Q: The target is a bacterial acyl dehydratase, with this sequence: MSLGVSVGETVRFRKTVTESDVGLFAGITGDFAPNHVDEEYMRTTPYGTRIAHGVLVLGLASTASTILAGRIPGTTVSAGYDRVRFTGPVRIGDTVTIDYTVESIDEERRRVRAAVRGATQDGTTCLVATHILAVVADS

The starting minibinder is: SELRPDMTEEQLKEVFREAERTADAIRAKGGDSPKQKKELSAPANKFYKALEKLAQAEGLSAEKRAIIRETQDVVADLMAELAGGGF

Predicted structure:
């Protein structure tokens, strides 16, 4: 066990993406692209309906990282995400499951690297990334 | 072929090369319609999930884990391209 966690340790977070989620995210970010807010426009596309912002879905990984961070003694901060790929759409009403798995621990640099994987209820992968969690102070 | 935790480094390298060749072939063909992209996405997703399961196997050497990770990157990049960038 290094820095209070083990390689392979996994946290799961699940949330249904609602119309309110997407509307609030659009309002907070200013991203009102028709893809996210114009149902009639999207009806004519291969998606068939509005889809969540890719970065909204990435934001769900932040919750998973917070849960893992609660197992680490001391103070942690998010140091960033590497190689974020949005591999499938998330529609309003879809339930996303985030799996957050410790891949490696750098004790010298005090960094935890975790695999981030998101999938919708039908098993379609919608998010692939690596999260870097920094342990900046012991408790 | 089925992905197994007891595969050798050379077998995993061949899996990587096959993934690269398949991704390149799909890109060269141009996967032009939304229907074709959807049809290709399902097997890509299935293969990605198999790689994920393999990556979680205990006892993998650092070298084998790196090859699996590189293969996952090839597949994830293709999956994102097939998804069409509308996010």
């Amino acid at each position: 066990m290094s820095l209070g966690v083990s390689v392979g340790e996994t946290v799961r977070f699940r949330k249904t993406v609602t119309e309110s989620d997407v509307g609030l995210f659009a309002g907070i970010t200013g991203d009102f692209a028709p893809n996210h807010v114009d149902e009639e426009y999207m009806r004519t596309t291969p998606y068939g309906t509005r889809i969540a912002h890719g970065v909204l879905v990435l934001g769900l990984a932040s919750t998973a990282s917070t849960i893992l961070a609660g197992r680490i003694p001391g103070t942690t901060v998010s140091a960033g995400y590497d190689r974020v790929r949005f591999t499938g759409p998330v529609r309003i009403g879809d339930t996303v499951t985030i799996d957050y798995t410790v891949e490696s621990i750098d004790e010298e640099r005090r960094r935890v690297r975790a695999a981030v994987r998101g999938a919708t209820q039908d098993g379609t992968t919608c998010l692939v990334a690596t999260h870097i969690l920094a342990v900046v102070a012991d408790s | 072929s089925e992905l197994r935790p007891d595969m050798t480094e050379e077998q995993l390298k061949e899996v990587f090369r096959e993934a690269e060749r398949t991704a390149d072939a799909i890109r060269a063909k141009g996967g032009d319609s939304p229907k074709q992209k959807k049809e290709l996405s399902a097997p890509a997703n299935k293969f990605y999930k198999a790689l994920e399961k393999l990556a979680q196997a205990e006892g993998l050497s650092a070298e084998k884990r790196a090859i699996i990770r590189e293969t996952q990157d090839v597949v994830a990049d293709l999956m994102a391209e097939l998804a069409g960038g509308g996010f």

A: Every structure and effect described here is computed, from a prediction of the interface, rather than measured.

Q: True or false: with N to S at position 45, the binder no longer binds as well as the starting design.

A: False; it is predicted to bind about as well. In the binder's second helix, N45 hydrogen-bonds to target G123 and T125. The shorter serine keeps a bond to the T125 side chain but loses the backbone bonds, apparently at little cost. The start remains the working design.

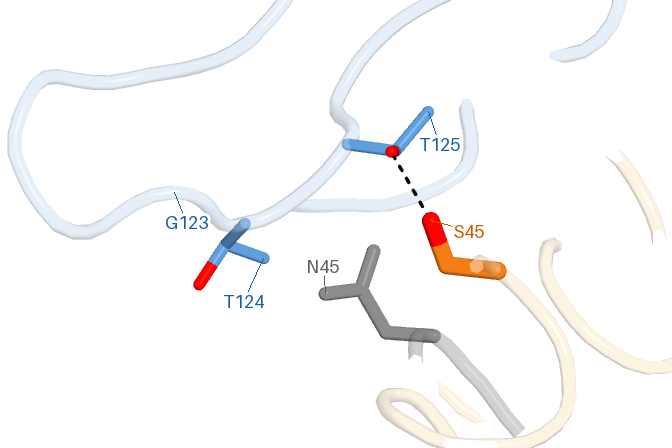
N to S at position 45, with the old side chain gray, the new one orange, and target G123, T124 and T125 blue. Throughout, dashed lines are the polar contacts of just the one model drawn; some don't hold up in repeat predictions, and the text doesn't count them.

Q: Is the binder worse after M to Y at position 79 and F to H at position 87?

A: Yes, predicted binding is far worse. Binder M79, in the third helix, rests against target T87 and T125, while the terminal F87 nestles among target Y47, I51, F86, G88 and P89. Disrupted nonpolar packing may be responsible, but the variant cannot be placed reliably, and neither change is isolated.

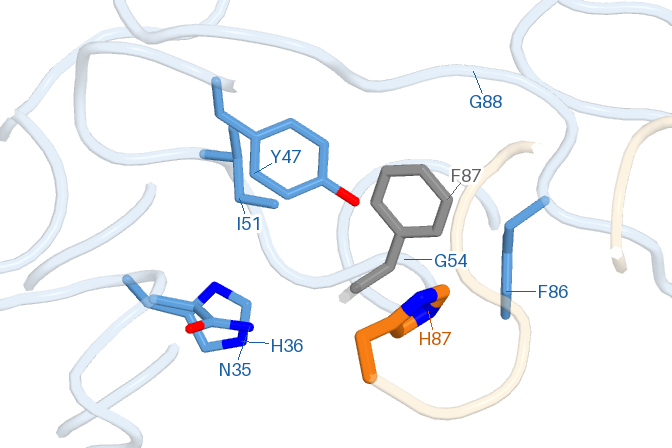
F to H at position 87, overlaid on the earlier pose, with target N35, H36, Y47, I51, G54, F86 and G88.

Q: True or false: A to K at position 76 would boost affinity.

A: False; predicted affinity falls sharply. This third-helix alanine sits against target V128, where a long, charged lysine probably lacks room. The variant's position is too uncertain to confirm that.

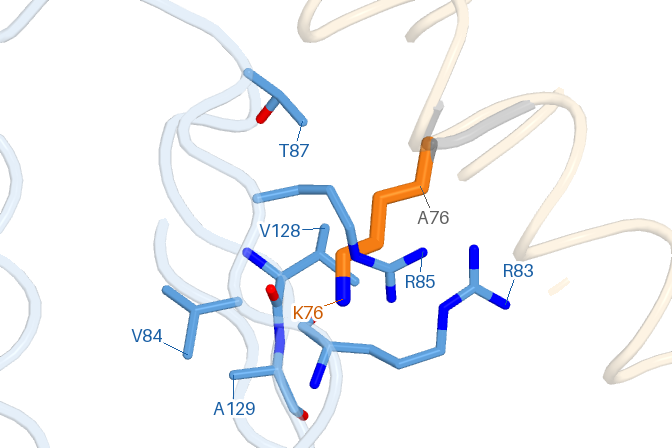
A to K at position 76, overlaid on the earlier pose, with target R83, V84, R85, T87, V128 and A129.

Q: Do R to Y at position 69 and A to Q at position 76 leave the target bound more firmly?

A: No, far less firmly in the prediction, with no dependable binding arrangement. Binder R69, also in the third helix, only grazes target E103 beforehand. Crowding at position 76 would fit the lysine result, although the tyrosine may contribute.

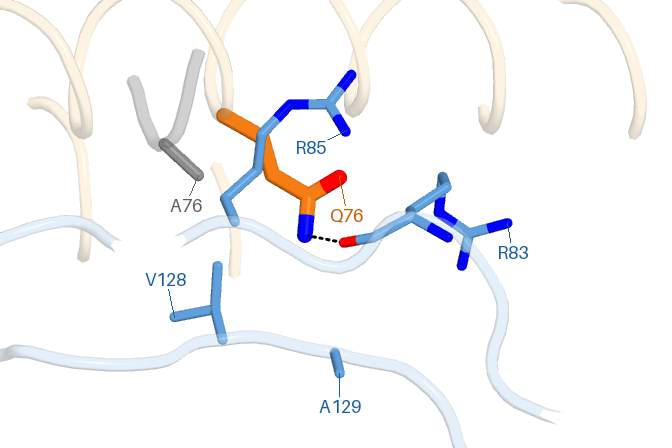
A to Q at position 76, with target R83, R85, V128 and A129.

Q: True or false: with A to V at position 83, binding falls short of the working design's.

A: False; modelled binding is about equal. At the end of the third helix, valine keeps alanine's backbone hydrogen bond to target Y47 and its contact with target T87. Alanine stays.

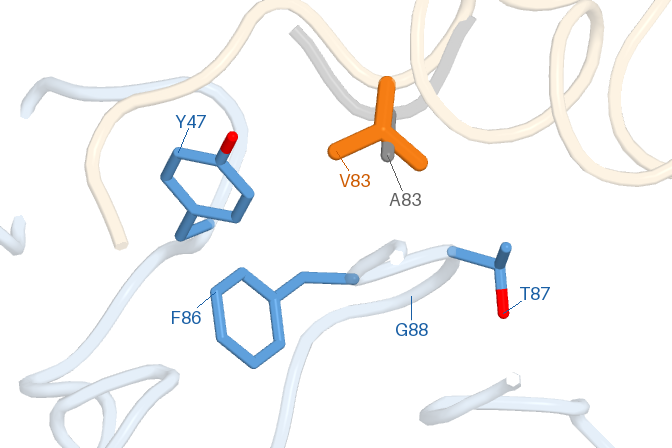
A to V at position 83, with target Y47, F86, T87 and G88.

Q: Is the binder worse after Y to F at position 48?

A: No, it is predicted to bind far better, and this becomes the working design. Removing the hydroxyl costs this second-helix residue a hydrogen bond to target R117, but the ring still lies against target R117 and V128 and now meets T125. Binder Q72 picks up a hydrogen bond to that arginine. The site seems to prefer a wholly nonpolar ring.

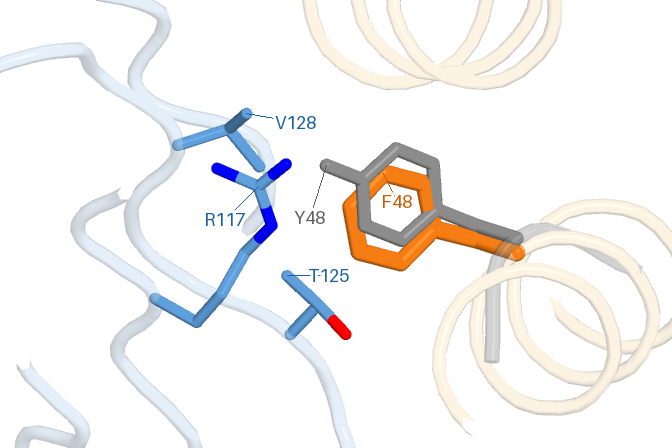
Y to F at position 48, with target R117, T125 and V128.

Q: True or false: G to N at position 86 would raise affinity.

A: False; computed affinity stays level, so glycine remains. This residue in the binder's tail hydrogen-bonds to target N35 through its backbone, which asparagine does too.

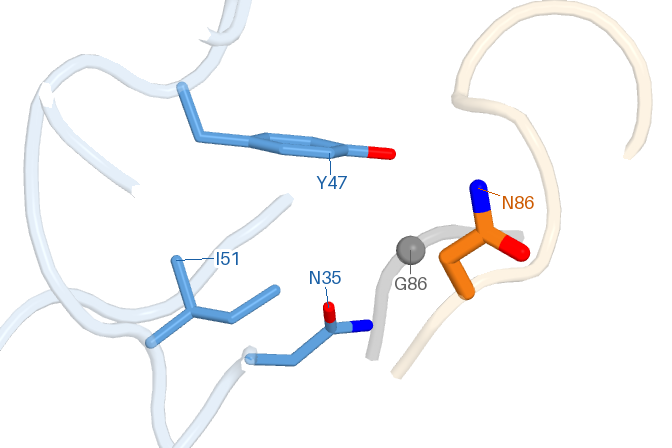
G to N at position 86, with target N35, Y47 and I51.

Q: I'm curious whether F to Y at position 16 and A to S at position 83 tighten the hold.

A: No, the predicted hold is about as firm, and neither is kept. Position 16, in the first helix, has no lasting target contact either way. Binder S83 retains the bond to target Y47 and trades packing against target T87 for a hydrogen bond to the backbone of target F86.

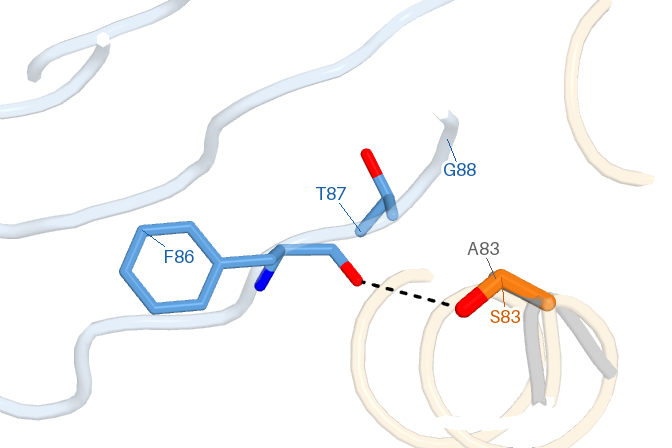
A to S at position 83, with target F86, T87 and G88.

Q: True or false: with D to R at position 77, the binder no longer binds as well.

A: True, it is predicted to bind far less well. From the third helix, D77 forms salt bridges with target R83 and R85. Arginine still touches R85 but replaces those attractions with a like charge, the likely cause of the drop.

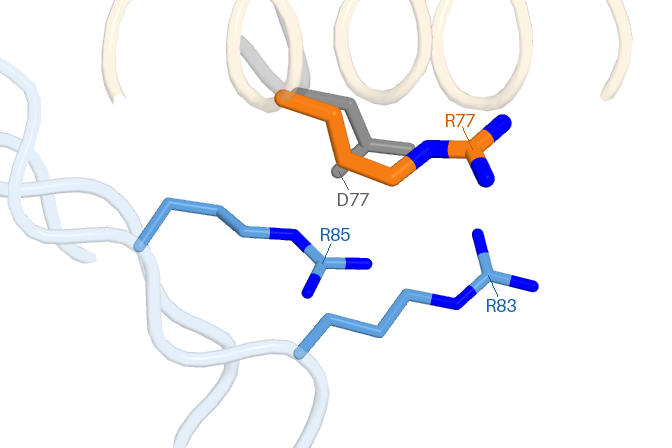
D to R at position 77, with target R83 and R85.

Q: Is binding worse after K to E at position 49?

A: Yes, predicted binding is worse. This second-helix lysine donates a hydrogen bond to the backbone of target G123. Glutamate cannot donate that bond and hardly reaches the glycine, which may explain the loss.

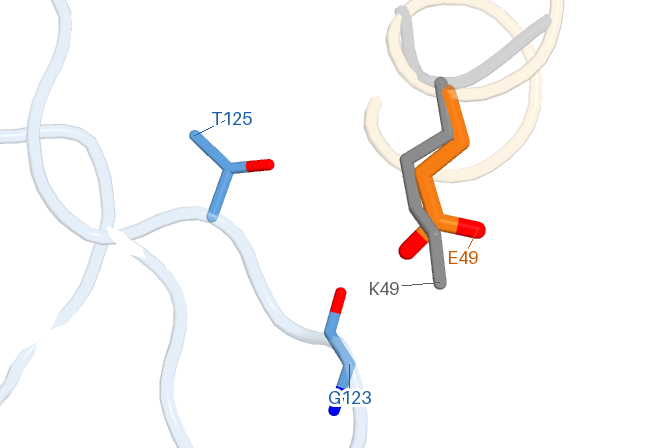
K to E at position 49, with target G123 and T125.

Q: True or false: N to D at position 45 with D to F at position 73 would boost affinity.

A: True, predicted affinity rises, and both enter the working design. Binder D45 loses the bond to target G123 but keeps those to T125 and packs against it. In the third helix, F73 gives up salt bridges to target R83 and R85 and instead lies across both arginines, V128 and A129. Arginine's flat end and hydrocarbon stem can suit a ring, though neither change can be credited alone.

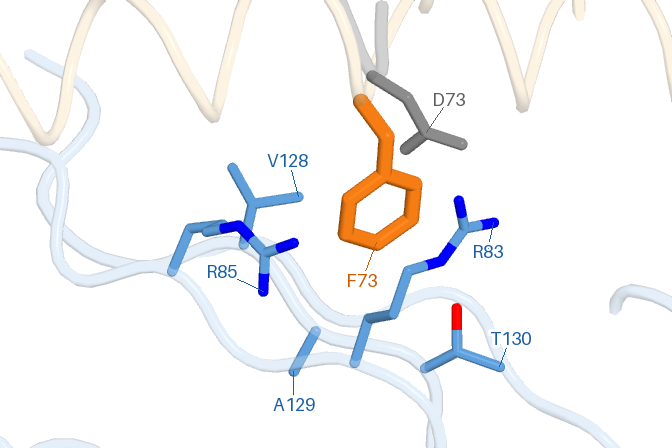
D to F at position 73, with target R83, R85, V128, A129 and T130.

Q: Does F to Y at position 73 leave the target bound more firmly?

A: No, about as firmly in the prediction. The ring still covers target R83, R85 and V128, losing contact with A129 and adding hydrogen bonds to T130 for no clear gain. Phenylalanine stays.

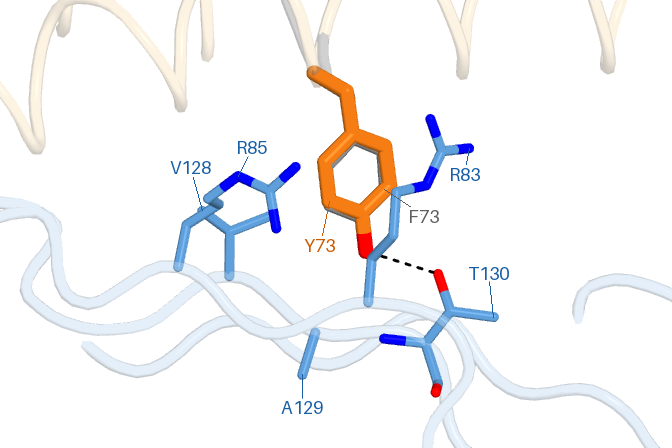
F to Y at position 73, with target R83, R85, V128, A129 and T130.

Q: True or false: with F to A at position 73 and A to M at position 83, binding no longer matches the working design's.

A: True, modelled binding is weaker. Binder A73 only brushes target R83, while M83 adds packing against target T87, G88 and P89. Losing the ring plausibly outweighs that addition, but the two effects are not separated.

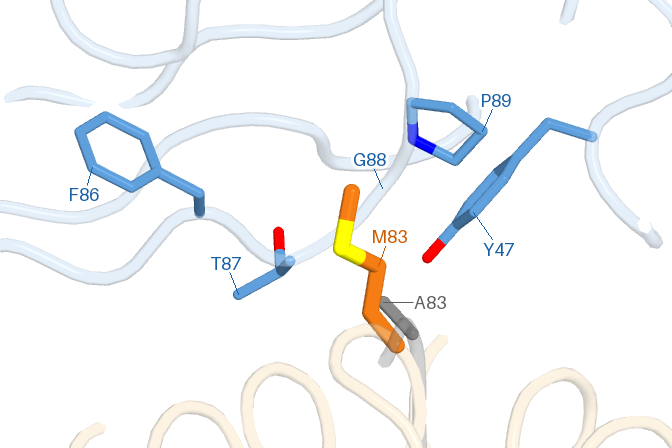
A to M at position 83, with target Y47, F86, T87, G88 and P89.

Q: Is the binder worse after F to V at position 48?

A: Yes, it is expected to bind worse. Valine loses the ring's packing against target R117 and only skims target T125 and V128. Being nonpolar seems insufficient here without the reach of a ring.

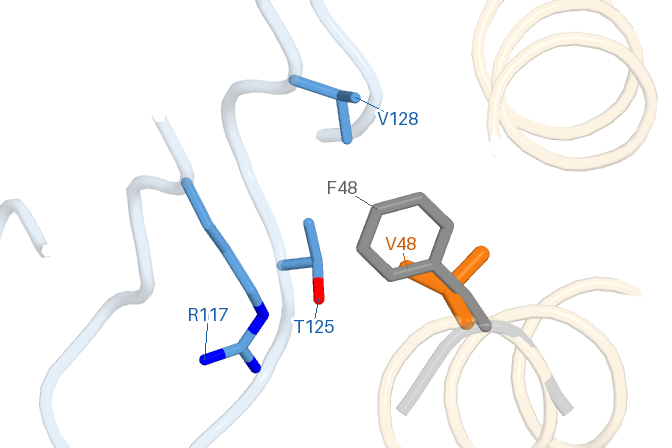
F to V at position 48, with target R117, T125 and V128.

Q: True or false: R to A at position 69 with A to S at position 76 would increase affinity.

A: False; predicted affinity stays level, and neither is kept. In the working design, R69 now forms a salt bridge with target E103, touches A115 and hydrogen-bonds to A129 and T130. Alanine loses all of this, so the contacts do not explain the tie. Binder S76 still meets target V128, consistent with a small residue fitting there.

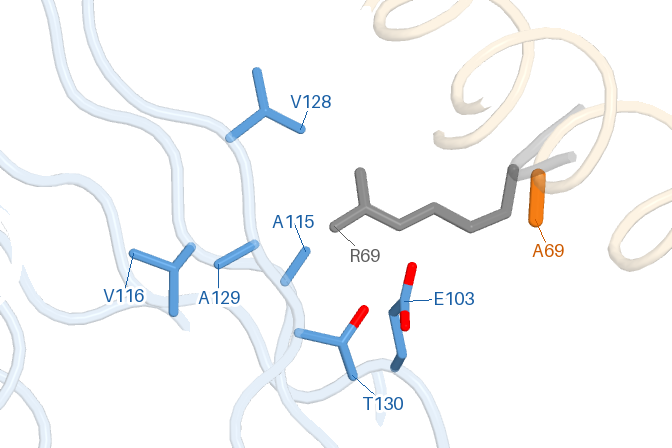
R to A at position 69, with target E103, A115, V116, V128, A129 and T130.

Q: I wonder whether A to G at position 83 and G to P at position 84 give a firmer hold.

A: No, the computed hold is less firm. Binder G83 loses the backbone bond to target Y47, while P84, in the adjoining loop, takes it up and packs against that tyrosine. Glycine may loosen the helix end, or proline may constrain the tail awkwardly; the contacts do not settle it.

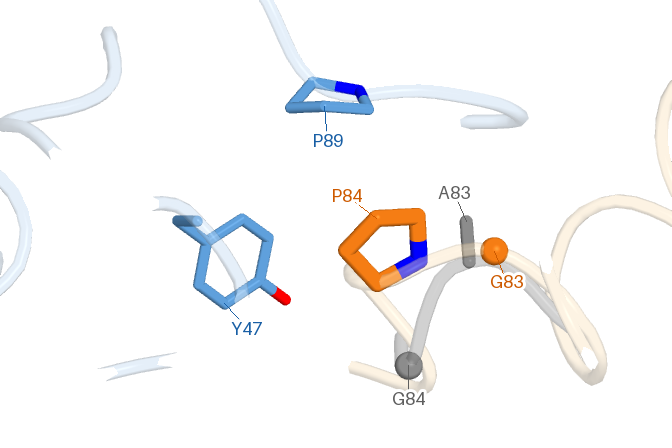
A to G at position 83 and G to P at position 84, with the old binder overlaid on the new pose beside target Y47 and P89.

Q: True or false: with K to E at position 35 and K to A at position 53, the binder binds less well.

A: False; predicted binding is about the same. Neither second-helix position engages the target steadily, before or after. Both lysines stay.

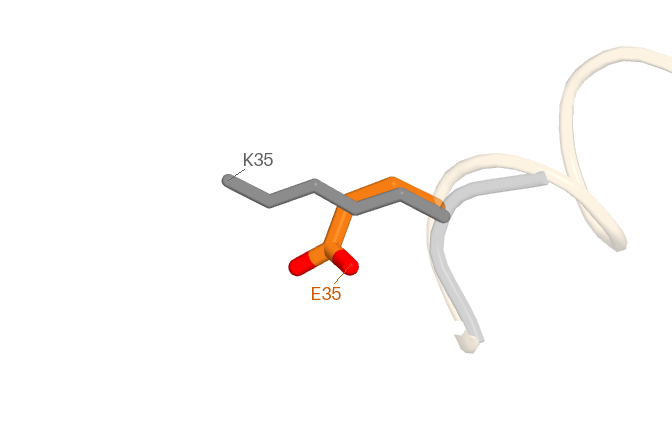
K to E at position 35, with no target residue near enough to draw.

Q: Is the binder worse after E to F at position 52?

A: No, it is predicted to bind about the same. This second-helix position swaps a salt bridge with target R117 for packing against target D99 and R117, apparently an even trade. Glutamate stays.

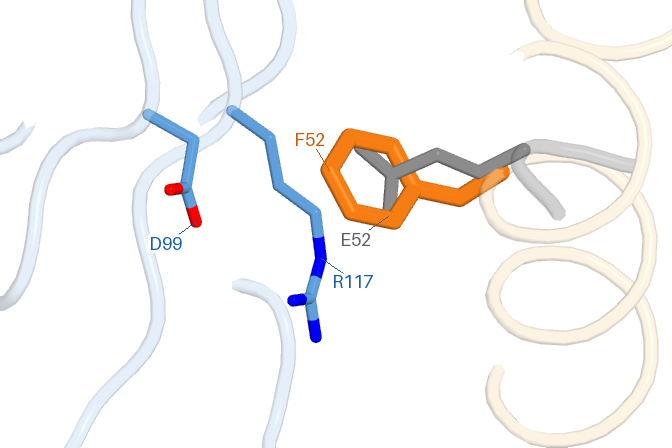
E to F at position 52, with target D99 and R117.

Q: Which design is best overall?

A: The one carrying N to D at position 45, Y to F at position 48 and D to F at position 73, which is predicted to bind far better than the start, with a confidently modelled interface.

Its sequence is: SELRPDMTEEQLKEVFREAERTADAIRAKGGDSPKQKKELSAPADKFFKALEKLAQAEGLSAEKRAIIRETQFVVADLMAELAGGGF

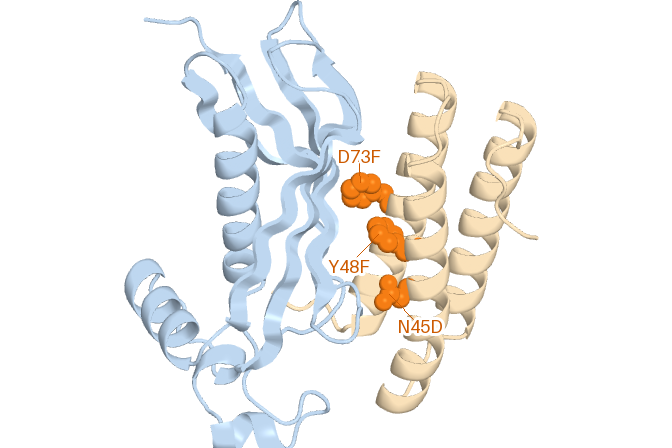
The final complex, with the target pale blue, the binder pale orange and side chains that differ from the start as orange spheres.

Q: What does this target want from a binder?

A: The predictions favor aromatic rings against the target's arginines and V128: phenylalanine at binder position 48, and phenylalanine or tyrosine at 73. They also favor an acidic residue at 77 facing target R85, lysine at 49 reaching the backbone of target G123, and a small residue at 76. Binder M79 and F87 are worth retaining, though the evidence covers them only as a pair.

Binder position 45 accepts small polar residues that bond to target T125, 52 takes glutamate or phenylalanine, and 83 takes alanine, valine or serine. The predictions argue against long side chains at 76, charge reversal at 49 or 77, replacing either ring with a small residue, and pairing glycine at 83 with proline at 84.